Interviewer: The target is a GRAM domain-containing protein from Kytococcus: MEPITKRANSLLHGTEEVNWRGSPVKGIWVGGRVIADDRGVAFAPNAMNKSMHPVDTTWRIEYPEIRQVRVRYGVGTKIVELHGDDRVATFRCFGARRVAAEIAQRATAPLEG

The starting nanobody, numbered sequentially along its chain, is: EVQLLESGGGEVQPGGSLRLSCAASGFTPGIIYMSWYRQAPGKQREWVSTINDGGNLYYAESVKGRFTISRDNAKNTLYLQMSSLRAEDTAVYYCATWIFYERPGDTYYSRYWGQGTLVTVKP

In silico complex, binder last:
């Protein structure tokens, strides 16, 4: 299965948007790439962003762990959330609806994608 | 709330057939994919078959030619016709679905699981 690679910004751990009064909260978005391969989805930050963020901003979530794929409106682009057992991987990219649908499809039938 | 209820499991001799059903309830949006998975004792859950919303059918290589997935949209029911059953097909079979929800400013793909139905192929 051919991997999907998208330029993306990912929300840093513990900075998820919180909508307690209907207003978005600021989060820290890290630039990089989202890669959906035959086993799951990963985020790899750009090299410059790694040097500017001392905390490791990479993540990976395997398709069997993904229980929900959510697409919501963000500023200027849509946001994708991958909900796992005890974590949420959050990113934004152009074509977010198509990327989310493809991830959901791969999570349903991983060999036929 | 989405609920999936499997039925049709039981004991069968090698070479026999069974038809599993999965009744889906508790949702109004279209279903994107409906699938069967199975889990043998001591093993990880494995994918068996999927039908997507366009009616395309997908099978794991281990069941291709022996199992047939189908769907009755009027009854919101998924079926798995199993034939030429073998001992290695013994497992708890799970119905799963990815449900597409669309709300203003928000779209979800959520996976829901049934509770499973046991299929035992006697040695």
């Amino acid at each position: 299965m051919e991997p999907i690679t998208k330029r993306a910004n990912s929300l840093l751990h513990g900075t998820e948007e919180v909508n307690w009064r209907g207003s978005p909260v600021k989060g820290i978005w890290v630039g990089g790439r989202v890669i959906a391969d035959d086993r799951g989805v990963a985020f790899a930050p750009n090299a410059m962003n790694k040097s500017m963020h001392p905390v490791d901003t990479t993540w990976r979530i395997e398709y069997p762990e993904i229980r929900q794929v959510r697409v919501r409106y963000g500023v200027g682009t849509k946001i994708v959330e991958l909900h796992g057992d005890d974590r949420v991987a959050t990113f934004r990219c152009f074509g977010a609806r198509r990327v989310a649908a493809e991830i959901a499809q791969r999570a349903t039938a991983p060999l036929e994608g | 709330e989405v609920q999936l209820l499997e039925s049709g499991g039981g004991e069968v001799q090698p070479g026999g057939s069974l038809r599993l059903s999965c009744a889906a309830s508790g949702f109004t949006p279209g279903i994107i994919y409906m699938s069967w998975y199975r889990q043998a004792p001591g093993k990880q859950r494995e994918w068996v078959s999927t039908i997507n919303d366009g009616g395309n059918l997908y099978y794991a290589e281990s069941v291709k030619g022996r199992f047939t997935i189908s769907r009755d949209n009027a009854k919101n029911t998924l079926y798995l016709q199993m034939s030429s059953l073998r001992a290695e097909d013994t497992a708890v079979y799970y119905c799963a679905t990815w449900i597409f929800y669309e709300r203003p400013g928000d779209t979800y793909y959520s996976r829901y699981w049934g509770q499973g139905t046991l299929v035992t192929v006697k040695p």

Designer: All structures and binding effects here are computed predictions, with no experimental measurement behind them.

Interviewer: The first candidate is Y108D, in the binder's CDR3. The tyrosine lies against target Q68 and R70 and hydrogen-bonds to R70. What is the predicted consequence for binding?

Designer: Decline, so the starting design remains the incumbent. No reliable pose emerges. Aspartate might seem a good partner for arginine, but it is probably too short to cover those strand residues.

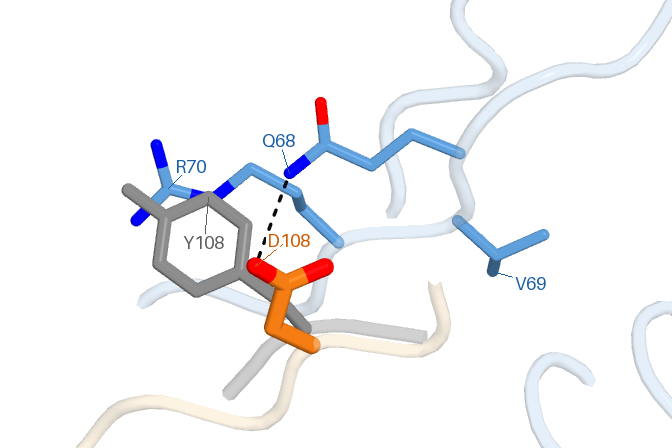
Y108D beside target Q68, V69 and R70, with the old side chain gray, the new one orange and the target's residues blue. Dashes in these pictures mark polar contacts in a single prediction; the text follows the consensus of the predictions, so the two can differ.

Interviewer: Binder Y109 makes a backbone hydrogen bond with target V69 and rests on V69, A100, A101 and A104. Could Y109L cost some grip?

Designer: Yes, the predicted grip loosens, and tyrosine stays. The pose is uncertain, but leucine may be too small to span the target's strand and its helix alanines.

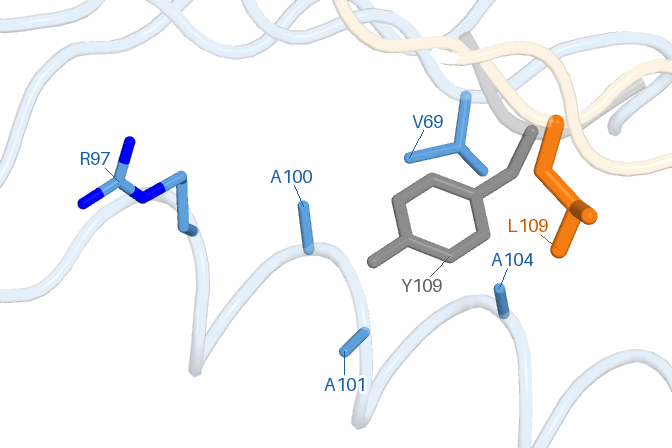
Y109L with target V69, A100, A101 and A104.

Interviewer: G30, in CDR1, has no lasting contact with the target. Would G30R count as affinity-maturing?

Designer: Yes, it is predicted to mature affinity and becomes the incumbent. The arginine finds no stable partner either, and binder Y108 loses its hydrogen bond to target R70, so the contacts don't explain the gain.

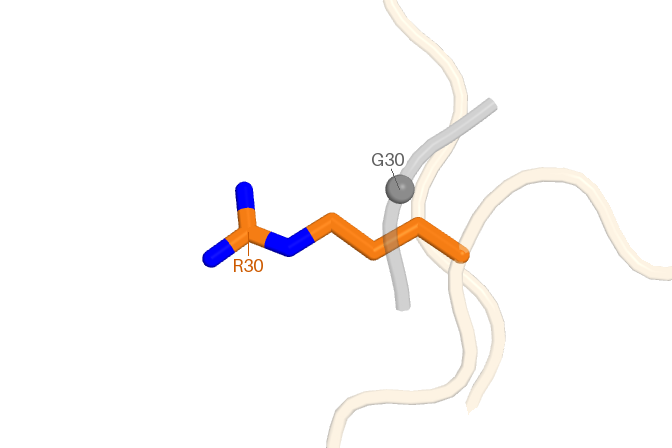
G30R, with no target residue near enough to draw.

Interviewer: Its neighbour P29 also lacks a consistent target contact. Does P29G improve binding, or is it a liability?

Designer: It greatly improves predicted binding and is carried forward. Glycine makes no regular contact itself, but binder T50 now meets target T108, and binder W98 gains packing against target V69. Removing proline's backbone constraint may let CDR1 relax and the binder seat better.

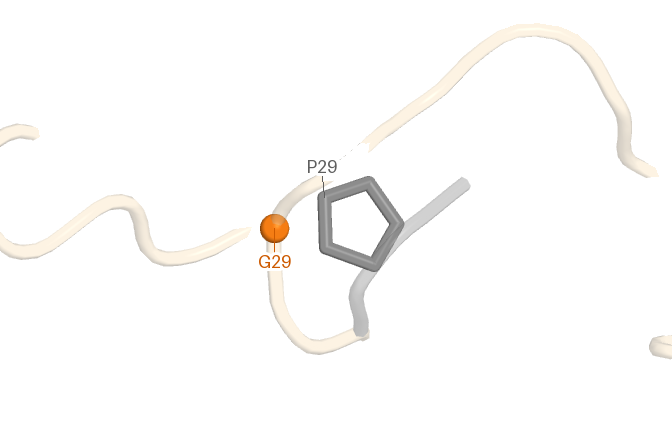
P29G, with no target residue in drawing range.

Interviewer: Binder Y109 bridges target V69 and the helix alanines. How does Y109V alter the interaction?

Designer: The modelled interaction is sharply diminished, so the incumbent stands. Valine keeps the backbone bond and packing with target V69 but reaches none of the alanines, and the packing just gained by binder T50 and W98 disappears. Backbone pairing apparently needs support from a large side chain here.

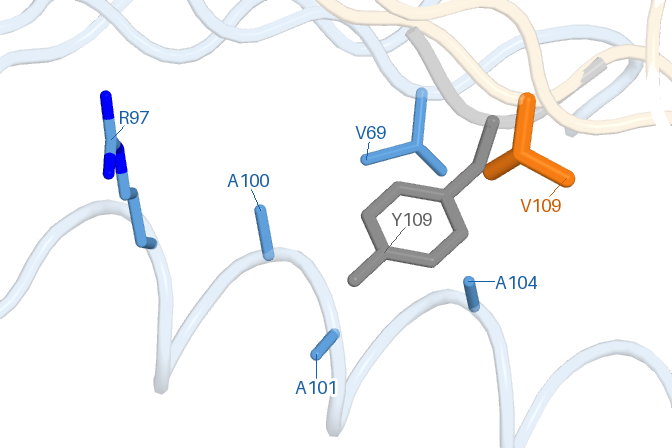
Y109V with target V69, A100, A101 and A104.

Interviewer: In CDR1, Y33 leans on target Q105 and T108. Is Y33G enhancing, neutral or detrimental for affinity?

Designer: Enhancing, by prediction, and this is the new incumbent. Glycine only grazes target T108, but binder I32 now settles on target A104 and T108, and binder S35 bonds to the T108 backbone. Some contacts go, including binder Y37's bond to that backbone. Removing the ring plausibly lets its neighbours approach the helix.

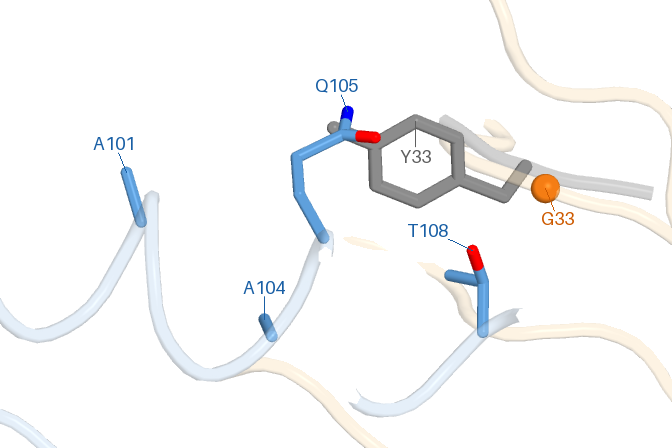
Y33G with target A104, Q105 and T108.

Interviewer: Binder T107 pairs its backbone with target V71. What is your prediction for the effect of T107R on binding?

Designer: None, so threonine stays. Arginine keeps the pairing and adds packing on target V71 and R97, but brings a like charge near R97. Binder E102 loses its salt bridge to R97, and binder G105 its backbone bond to target Y73. The gains and losses may cancel.

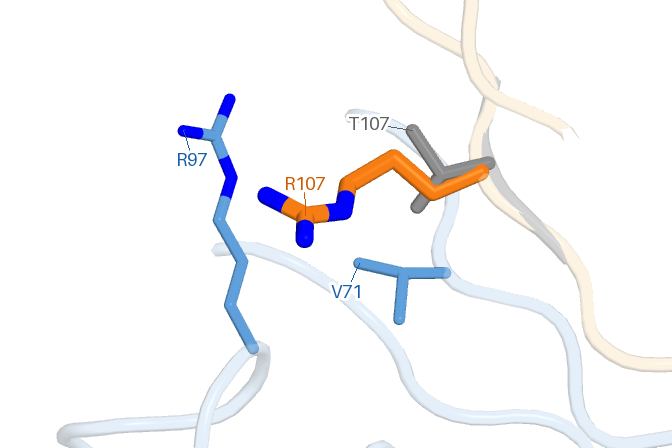
T107R with target V71 and R97.

Interviewer: Binder D106 forms a salt bridge with target R70. Could D106M loosen the grip?

Designer: No, the computed grip stays about as before, and the incumbent is retained. Methionine lies along target R70 and R72. Arginine stems offer nonpolar surface, which may compensate for the lost charge pair.

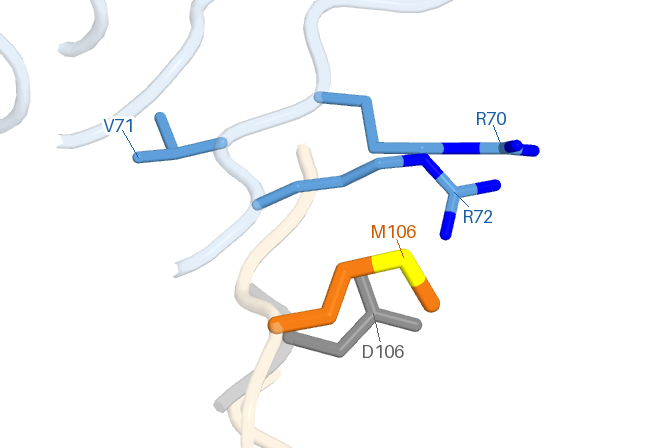
D106M with target R70, V71 and R72.

Interviewer: N52, in CDR2, just brushes target Q105. Would N52D mature affinity?

Designer: No, predicted affinity stays flat, and asparagine remains. Aspartate makes the same glancing contact, probably too slight for its charge to matter.

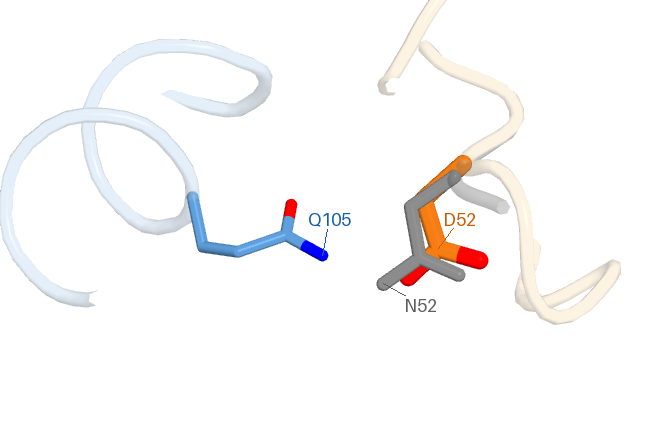
N52D with target Q105.

Interviewer: Binder S110 hydrogen-bonds to target Q68. Is S110M an improvement or a liability?

Designer: Neither; it is predicted to be neutral and isn't kept. Methionine rests against Q68 instead, apparently an even trade of a hydrogen bond for packing.

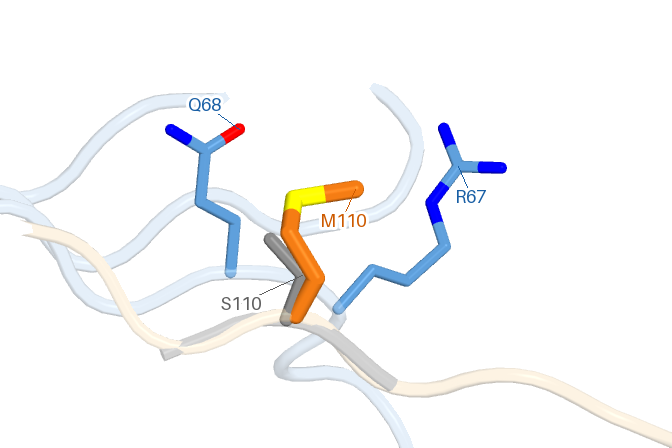
S110M with target R67 and Q68.

Interviewer: Binder Y108 still covers target Q68 and R70. What does Y108Q do to the interaction?

Designer: It leaves the modelled interaction essentially unaltered, so tyrosine stays. Glutamine hydrogen-bonds to Q68 and lies against R70. Being uncharged and longer than aspartate, it may preserve enough coverage without a ring.

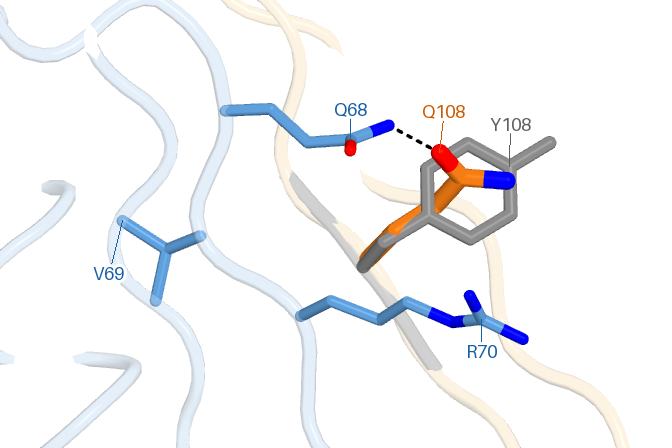
Y108Q with target Q68, V69 and R70.

Interviewer: Y108F removes only the hydroxyl from that ring over target Q68 and R70. How would you classify its effect on affinity?

Designer: Neutral in the predictions, and the incumbent holds. Phenylalanine touches both residues, suggesting the hydroxyl is dispensable. Binder G105 loses its backbone bond to target Y73 at no evident cost.

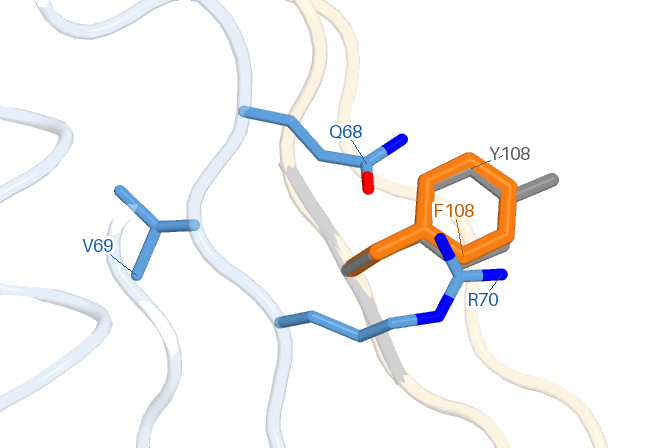
Y108F with target Q68, V69 and R70.

Interviewer: Binder R111 bonds to the backbone of target P64, and both pairs with and leans on target R67. What is the binding consequence of R111V?

Designer: None is predicted, so arginine remains. Valine gives up the P64 bond but keeps the backbone pairing and packing at R67, which seem not to require a long, charged side chain.

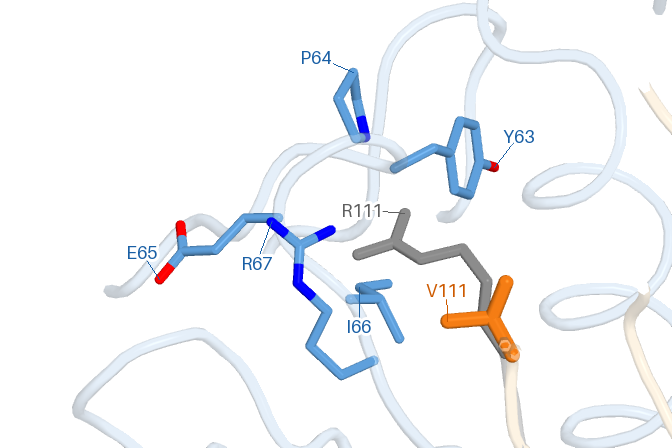
R111V with target Y63, P64 and R67.

Interviewer: Binder I32 sits against target A104 and T108. Could I32T cost the binder some of its hold?

Designer: No, the expected hold is much the same, and the incumbent stays. Threonine has no persistent target contact, and binder D53's hydrogen bond to target Q105 goes, along with some CDR3 packing. The isoleucine's contacts therefore look dispensable.

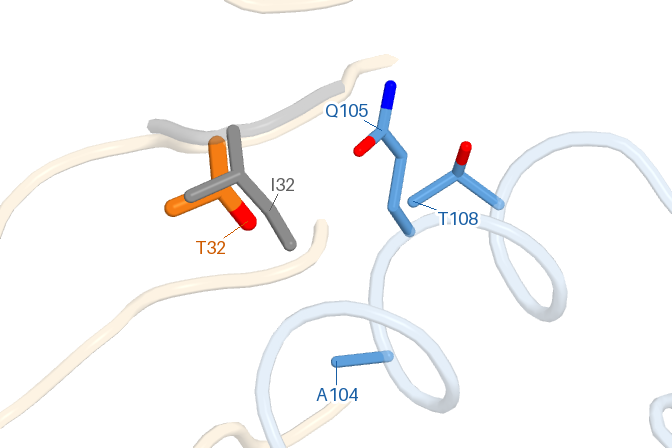
I32T with target A104, Q105 and T108.

Interviewer: I32E puts an acid in place of that isoleucine on target A104 and T108. Is this an affinity-maturing substitution?

Designer: No, it erodes predicted affinity and is dropped. Glutamate loses much the same contacts as threonine, and binder W47 also comes off target A109. Since threonine is tolerated, the penalty may come from placing a larger, charged group near the helix without a partner.

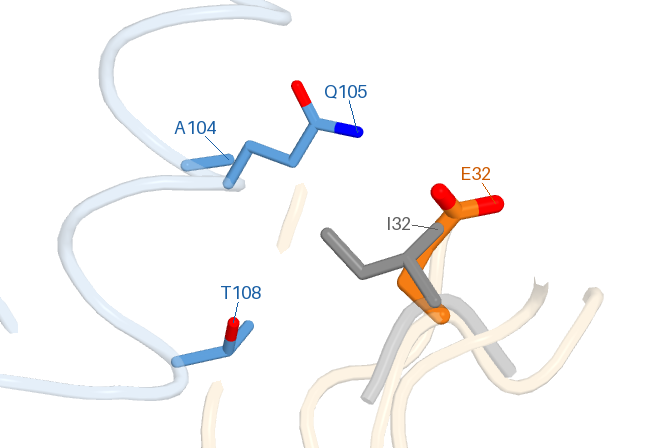
I32E with target A104, Q105 and T108.

Interviewer: Back at binder Y109, over target V69 and the helix alanines, does Y109W help binding or hurt it?

Designer: Neither; it is computed to be neutral, so tyrosine is retained. Tryptophan preserves those contacts and reaches target V71, while binder G105 loses its bond to target Y73. Set beside leucine and valine, this suggests the patch needs a broad aromatic side chain.

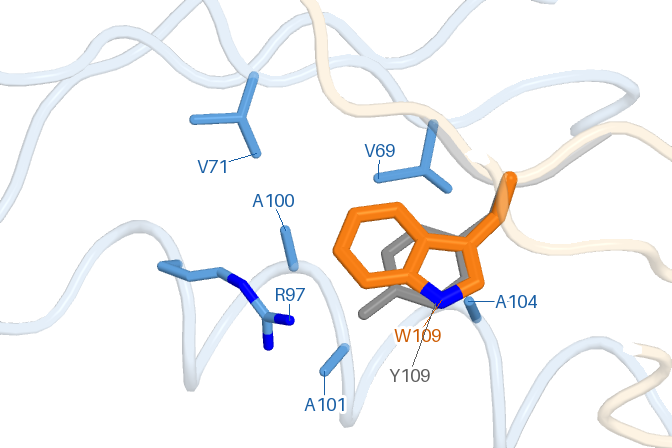
Y109W with target V69, V71, A100, A101 and A104.

Interviewer: How does S110N, replacing the binder serine that bonds to target Q68, change the interaction?

Designer: The predicted interaction is about the same, and serine stays. Asparagine's amide also hydrogen-bonds to Q68. With methionine tolerated too, this position appears permissive.

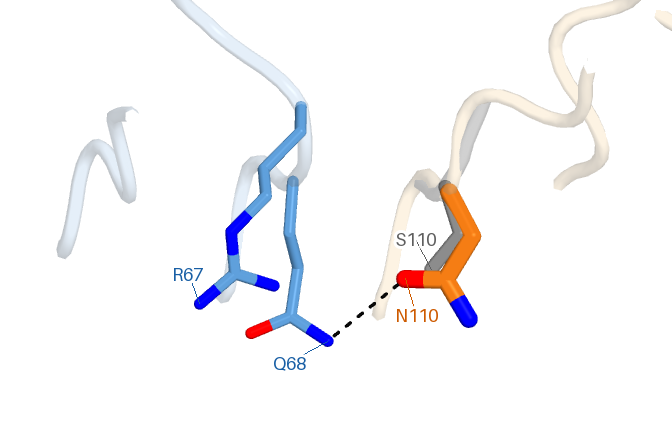
S110N with target R67 and Q68.

Interviewer: Binder R30 has no regular partner on the target. Is R30N enhancing, neutral or detrimental?

Designer: Neutral for predicted affinity, leaving the incumbent in place. Asparagine has no regular partner either. The earlier gain may therefore owe more to replacing glycine than to adding a positive charge.

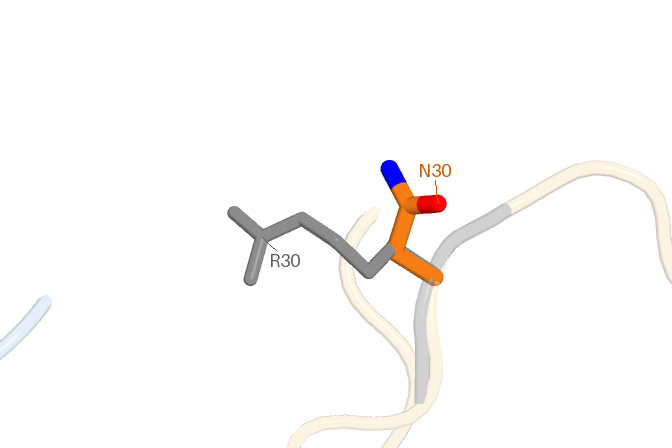
R30N, with no target residue close enough to show.

Interviewer: W98, in CDR3, nestles among target I66, R67, Q68, A107 and T108. What verdict describes the binding consequence of W98S?

Designer: Decline, and the predicted drop is large, so tryptophan stays. The candidate cannot be placed on the target with confidence. Serine presumably leaves a gap where the indole spans strand and helix.

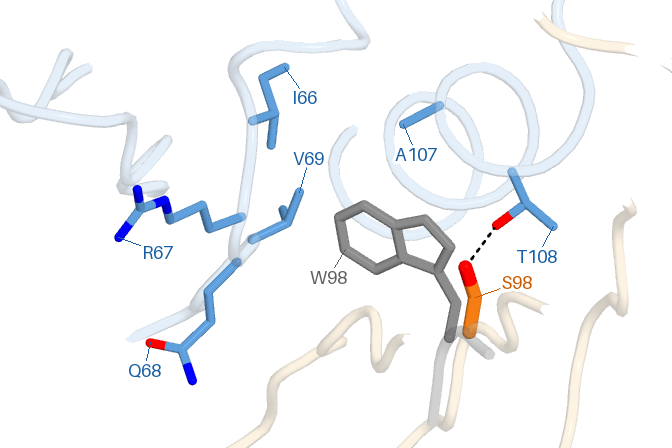
W98S with target I66, R67, Q68, A107 and T108.

Interviewer: Which design comes out best overall?

Designer: The one carrying P29G, G30R and Y33G, which has a confidently modelled interface and is predicted to bind far better than the start: EVQLLESGGGEVQPGGSLRLSCAASGFTGRIIGMSWYRQAPGKQREWVSTINDGGNLYYAESVKGRFTISRDNAKNTLYLQMSSLRAEDTAVYYCATWIFYERPGDTYYSRYWGQGTLVTVKP

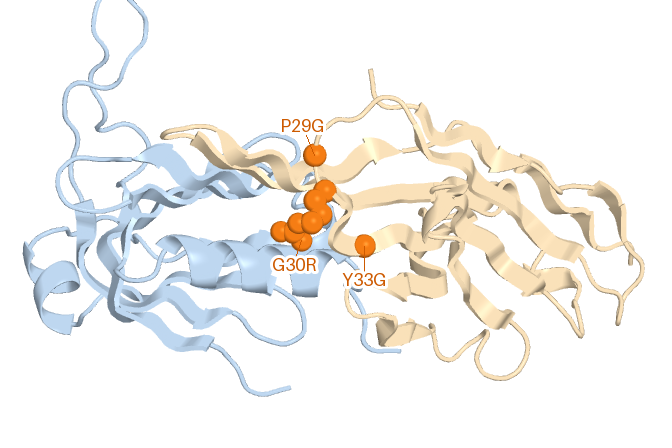
The whole final complex, with the target pale blue, the binder pale orange and the side chains that differ from the start as orange spheres.

Interviewer: What does this target want from a binder?

Designer: The predictions favor a CDR3 that runs along the target's strand, with binder positions 105, 107, 109 and 111 making backbone bonds to target Y73, V71, V69 and R67, although the Y73 bond seems expendable. They also favor large aromatics between that strand and the helix: tryptophan at binder 98, and tyrosine or tryptophan at 109.

Binder 108 accepts tyrosine, phenylalanine or glutamine, all able to lie along target R70, while binder 52, 106, 107, 110 and 111 tolerate the alternatives tried. In CDR1, the predictions prefer glycine at 29 and 33, arginine or asparagine at 30, and isoleucine or threonine at 32, probably helping the binder sit close to the target helix around A104 and T108. They argue against shrinking the binder's aromatics at 98 and 109, and against aspartate at 108 or glutamate at 32.